The target was a translation elongation factor-like protein from a Candidatus Heimdallarchaeota archaeon, possibly a single domain of it.

Target sequence: MLAEEKVGEVFKFFAEPSVAAINVSDEIKIGDEIQFLGATTCFKMKVKSMEIEGESVEKVTAGQKVGIKVPERVRPNDEVYRVTE

Starting binder, a 72-residue minibinder: GPPGPSADELYMKVLRNAIAEWMRRFNAKKAARAAAGKDDDDDVEAIVRETDKDYPRMVKRYKRRYLGEDDQ

Modelled complex:
């Protein structure tokens, strides 16, 4: 079955550096493909880097808050899903 | 003269540090509310707004540190 797994929600977007701050609800790792979905948001990206409080990390788990640079604007409450192929 | 880093590259370093500080302050405020016995899962927007009040000052401080700007 093609099931999308929700991995987080955006809670802040820093427009100038184009960084999404995400409340993580399931594991995200470097190399994952994720999709941002919201009322004005629909795009996919590969996770190339993640930062927690300015430190690079290779994975994040539920309850953590992570910064990810994004190629397009996102909004608070946009949902983040892991893409399975 | 030799080329230096662009103003945009230095400014992005400023913003990375300001974001890191913003995230630390956000997490500290959320932890303080939890320690006070408040359920603050629904308070994220309020904490974001409160942390945002100081964001311009964070950016200005990092501009001074990394760009050497005189803040007159």

The site comprised target strand residues F11, K12, F14, V19, A21, K65, V66 and N77, and loop residues E16, P17, E51, E53, G54 and S56. The binder met it mainly through helix 1, with additional contacts from helix 2. All structures and binding outcomes here were predicted by computation, and none was measured. Each mutant was built from and compared with the reference, the best design up to that point.

## Mutant 1: I19→D

Binder I19, in helix 1, rested against target F14, P17 and V19. Replacing it with aspartate was predicted to be strongly deleterious, and the edit was dropped. The complex could no longer be modelled reliably, probably because this nonpolar patch offered nothing to compensate a buried charge.

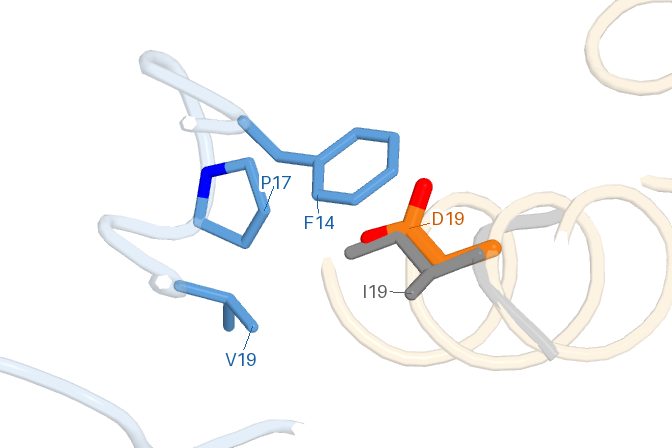
I19→D overlaid on the reference pose near target F14, P17 and V19, with the old side chain gray, the new one orange and target residues blue. Throughout, dashed lines are the polar contacts of just the one model drawn; the text counts only contacts that most of the models share.

## Mutant 2: M23→Y + Y55→N

Binder M23, in helix 1, contacted target F11, A21 and K65, while Y55, in helix 2, lay against target F14. The pair greatly underperformed in silico and was discarded. No dependable binding mode emerged. Tyrosine may have crowded the methionine's space, or asparagine may have been too polar beside F14, but the effects could not be separated.

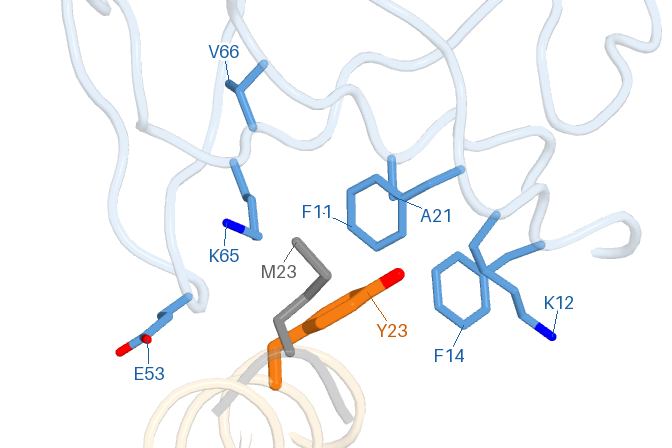
M23→Y overlaid on the reference pose, with target residues including F11, A21 and K65.

## Mutant 3: Y55→L

Here the binder tyrosine adjoining target F14 was changed alone. The edit was predicted to be neutral, and the reference stayed. Leucine only grazed F14, suggesting that close aromatic contact from this position was dispensable.

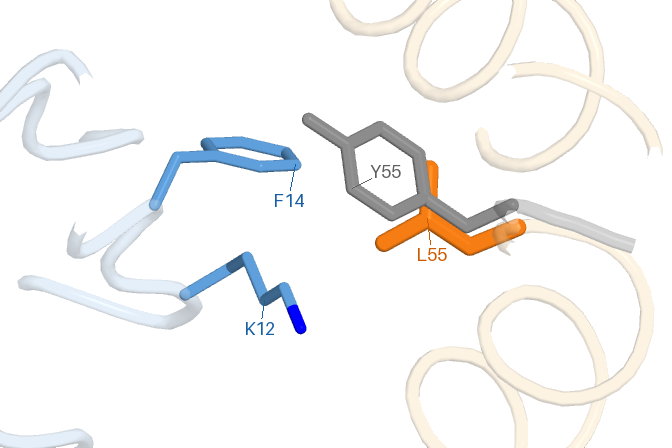
Y55→L with target K12 and F14.

## Mutant 4: N27→D

Binder N27, in helix 1, formed a hydrogen bond with target E53. With aspartate, predicted affinity fell, so asparagine was retained. D27 formed a salt bridge with target K65 instead, while binder I19 lost target P17 and binder M23 lost target F11 and K65. Aspartate lacks the amide's hydrogen-bond donor and would repel E53, and the new ion pair apparently did not repay the losses.

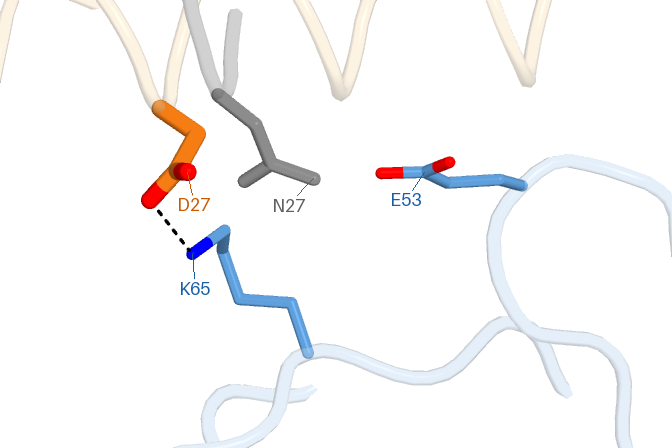
N27→D with target E53 and K65.

## Mutant 5: F26→W + Y55→P

Binder F26, in helix 1, leaned on target F11 and K65, and binder Y55 on target F14. The modelled interaction got much weaker, and neither edit was kept. The binder's placement became uncertain. Proline could have distorted helix 2, or the larger tryptophan could have fitted poorly.

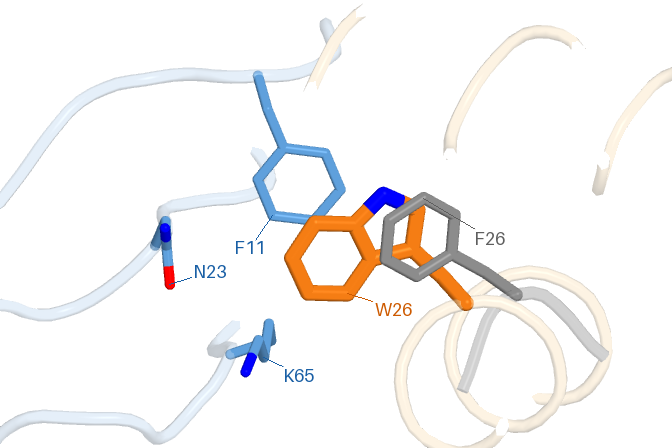
F26→W with target F11, N23 and K65.

## Mutant 6: T51→V

Binder T51, in helix 2, had no persistent contact with the target. The valine mutant outperformed the reference in silico and replaced it. V51 also stayed clear of the target, so contacts did not explain the gain. Exchanging a hydroxyl for a methyl group may have improved the binder's internal packing.

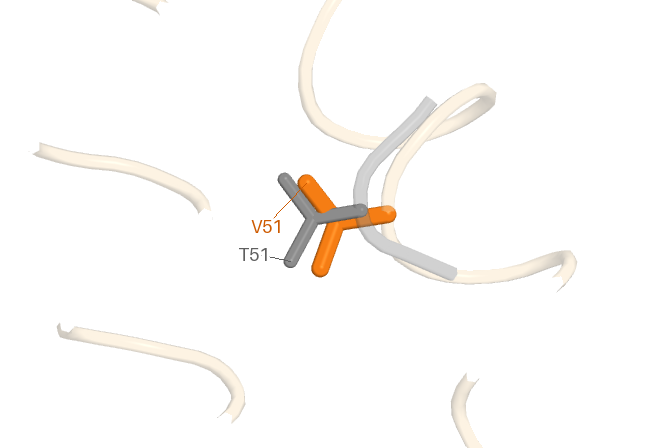
T51→V, with no target residue close enough to be drawn.

## Mutant 7: W22→L

Binder W22, in helix 1, spanned target F11, K12 and F14. Predicted affinity fell sharply with leucine, and tryptophan was retained. No reliable complex was obtained. Leucine probably could not replace the broad indole surface that reached both phenylalanines, so hydrophobicity alone seemed insufficient.

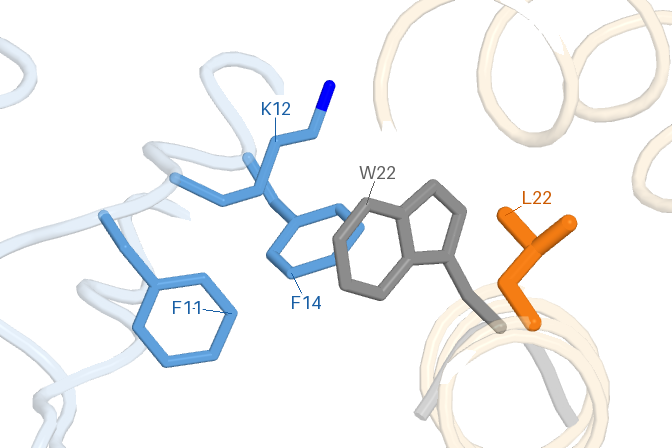
W22→L overlaid on the reference pose, with target F11, K12 and F14.

## Mutant 8: M12→A + V44→T

Binder M12, in helix 1, brushed target P17, and V44, in helix 2, sat against target F11. Together the edits were predicted to be beneficial, and this mutant became the reference. A12 made no lasting target contact, and T44 met F11 only lightly. These reduced contacts did not account for the gain, and neither edit could be credited alone.

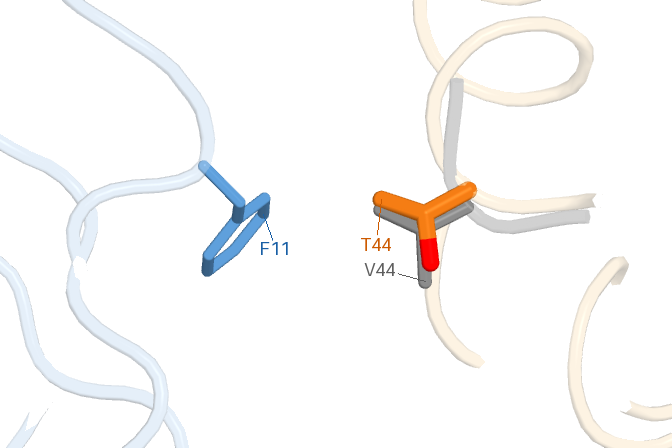
V44→T with target F11.

## Mutant 9: A20→Q

Binder A20, in helix 1, sat against target E53. The glutamine mutant underperformed by a wide margin in silico and was set aside. Q20 contacted target E53 and G54 and hydrogen-bonded to the E53 backbone. Despite these additions, the longer side chain may have hindered the helix's close approach to the loop.

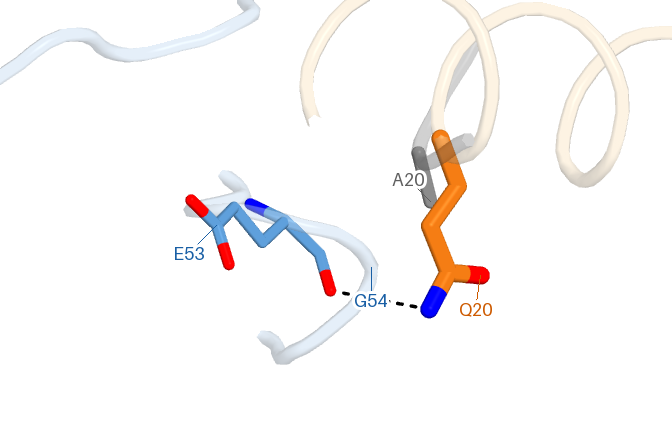
A20→Q with target E53 and G54.

## Mutant 10: R16→F

In the reference, binder R16 of helix 1 lay along target E51, formed a salt bridge with it and hydrogen-bonded to the backbone of target G54. Phenylalanine weakened the modelled interaction and was not adopted. Its ring still touched E51 and G54 but made neither polar interaction, the likely source of the loss.

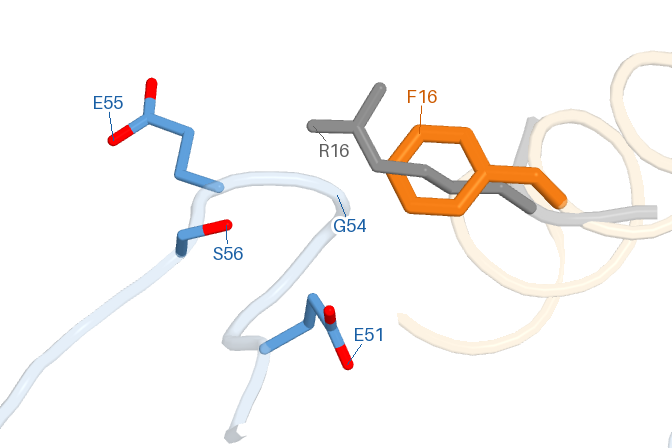
R16→F with target E51, G54, E55 and S56.

## Mutant 11: I19→V

This edit shortened binder I19, which contacted target F14, P17 and V19, by one carbon. Predicted affinity rose, and the mutant became the reference. The valine kept only the F14 contact, so added contact was not the explanation. Unlike aspartate, it preserved the position's nonpolar character, and its smaller size may have let the helix settle more comfortably.

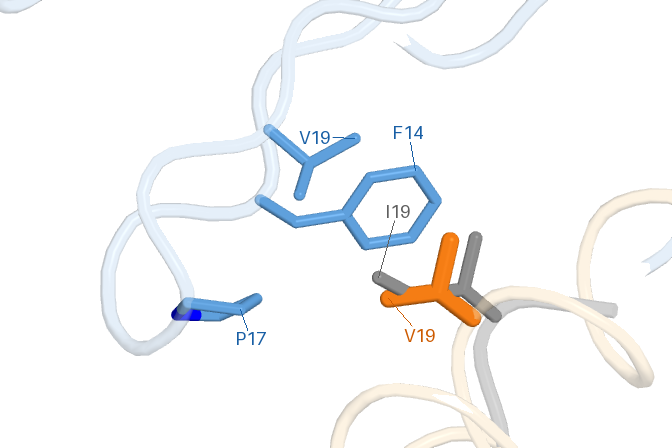
Binder I19→V with target F14, P17 and V19.

## Mutant 12: Y11→K + N27→D

In helix 1, binder Y11 touched and hydrogen-bonded to target E16, and N27 hydrogen-bonded to target E53. The combination was predicted to be deleterious and was not kept. K11 made no stable target contact, even though its charge complemented E16, and D27 lay near the similarly charged E53. That repulsion was consistent with mutant 4, leaving the share of Y11→K unresolved.

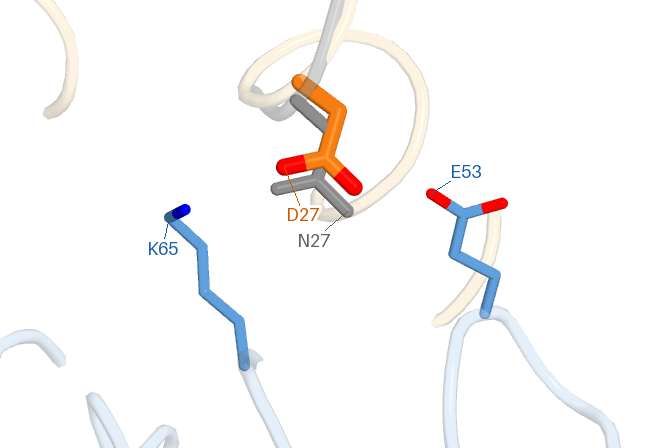
N27→D with target E53 and K65.

## Mutant 13: R16→L

Leucine replaced the binder arginine that bonded to target E51 and the G54 backbone. The mutant underperformed in silico, leaving the reference unchanged. L16 made only marginal contact with E51. As with phenylalanine, a nonpolar side chain seemed a poor substitute beside this acidic loop.

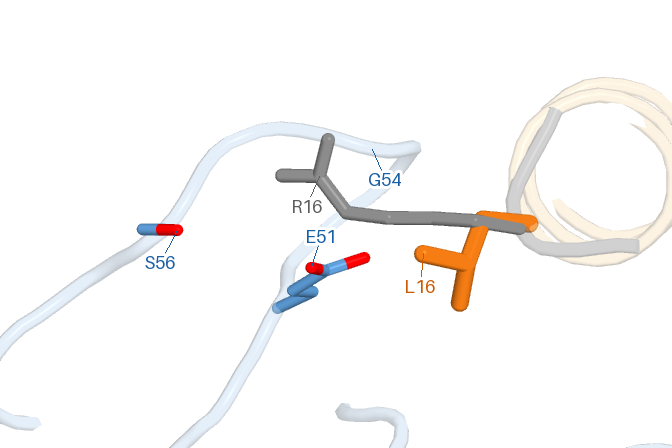
R16→L with target E51, G54 and S56.

## Mutant 14: R16→S + N27→W

Both edited binder residues had engaged the same target loop, R16 at E51 and G54, and N27 at E53. Predicted affinity dropped steeply, and the pair was discarded. S16 hydrogen-bonded to E51 but could not form a salt bridge. W27 lay against target F11 and K65, while binder F26 lost its K65 contact. Weaker anchoring to the loop, crowding by tryptophan, or both could have been responsible.

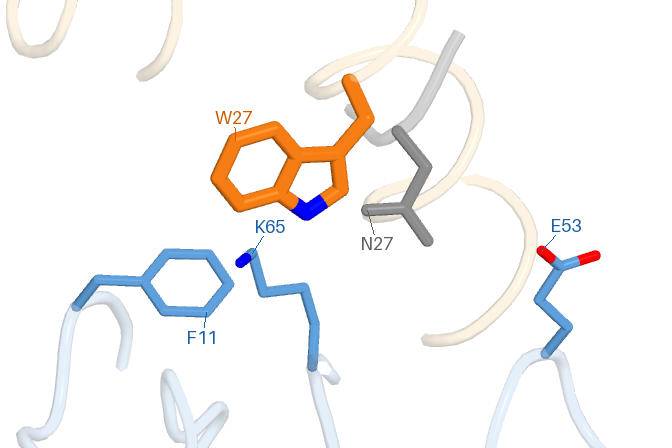
N27→W with target F11, E53 and K65.

## Mutant 15: A20→Q

Binder A20, still against target E53, was again changed to glutamine, now in the reference carrying I19→V. The modelled interaction got weaker, and alanine stayed. Q20 contacted target G54, and binder R16 no longer lay closely along target E51. Both glutamine mutants thus suggested that there was little room at position 20.

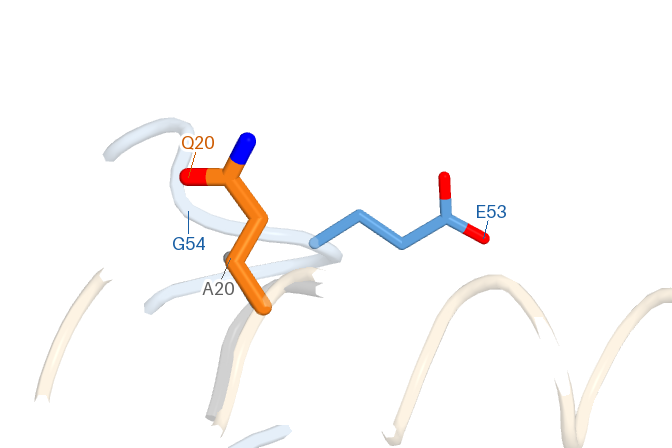
A20→Q with target E53 and G54.

## Mutant 16: K30→A

Binder K30, in helix 1, had no consistent target contact. Predicted affinity was essentially unchanged with alanine, and the edit was not carried forward. A30 likewise made no such contact, as expected for a position outside the interface.

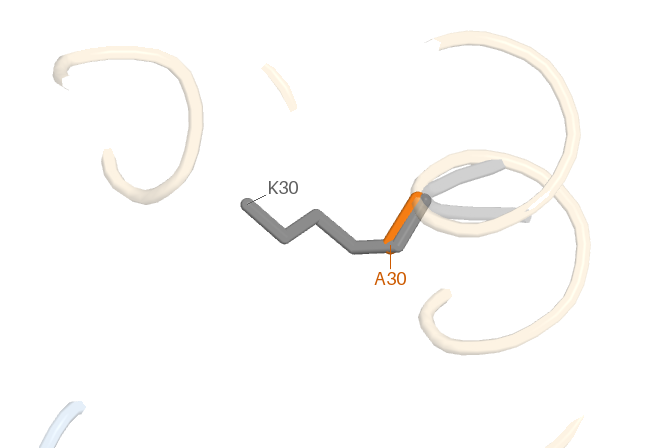
K30→A, with no target residue near enough to be shown.

## Mutant 17: R16→V + R24→S

Both binder arginines were in helix 1, with R16 bonded to target E51 and G54 and R24 resting on target E53. Their joint replacement was predicted to be highly deleterious, and the reference stood. V16 and S24 scarcely reached E51 and E53, respectively, and binder T44 lost its contact with target F11. Removing positive charge and reach beside the acidic loop was a plausible cause, although R24→S was never tested alone.

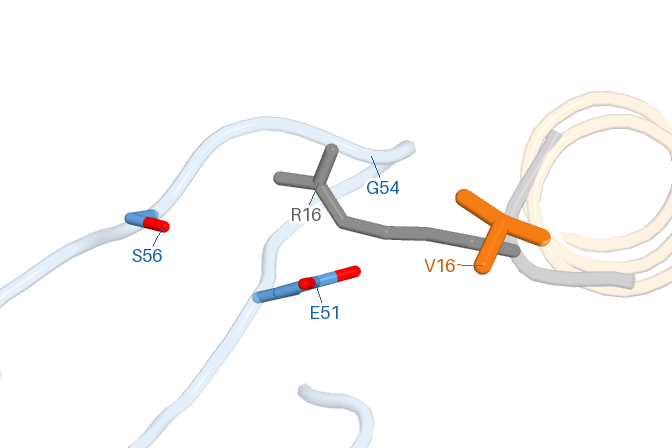
R16→V with target E51, G54 and S56.

## Final design and requirements of the site

The best design was mutant 11, carrying M12→A + I19→V + V44→T + T51→V. It greatly outperformed the starting binder in silico, and its interface was predicted with confidence.

Final sequence: GPPGPSADELYAKVLRNAVAEWMRRFNAKKAARAAAGKDDDDDTEAIVREVDKDYPRMVKRYKRRYLGEDDQ

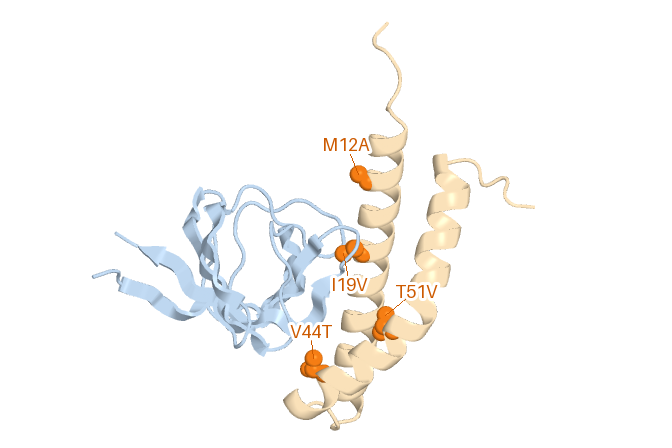
The final complex, with the target pale blue, the binder pale orange and side chains that differ from the start shown as orange spheres.

The predictions favored nonpolar coverage of target F11 and F14, with a broad aromatic, tryptophan, at binder position 22 and a compact hydrophobic residue, valine, at 19. Binder M23 and F26 covered target F11 and K65, although their replacements were tested only in pairs. Binder Y11 and L15 at the target's E16–P17 loop, T44 at target F11 and D52 paired with target K12 also contributed contacts, but their individual importance was not established. Binder position 55 tolerated leucine, and position 30 alanine.

At the target's acidic E51–G54 loop, the predictions favored arginine at binder position 16, a small alanine at 20 and a neutral hydrogen-bond donor, asparagine, at 27, with R24 retained alongside. They disfavored aspartate at 19 or 27, leucine at 22, glutamine at 20 and uncharged replacements at 16. Additional contacts were no guarantee of higher predicted affinity, and the favored edits were smaller or similarly sized side chains that added no new target contact.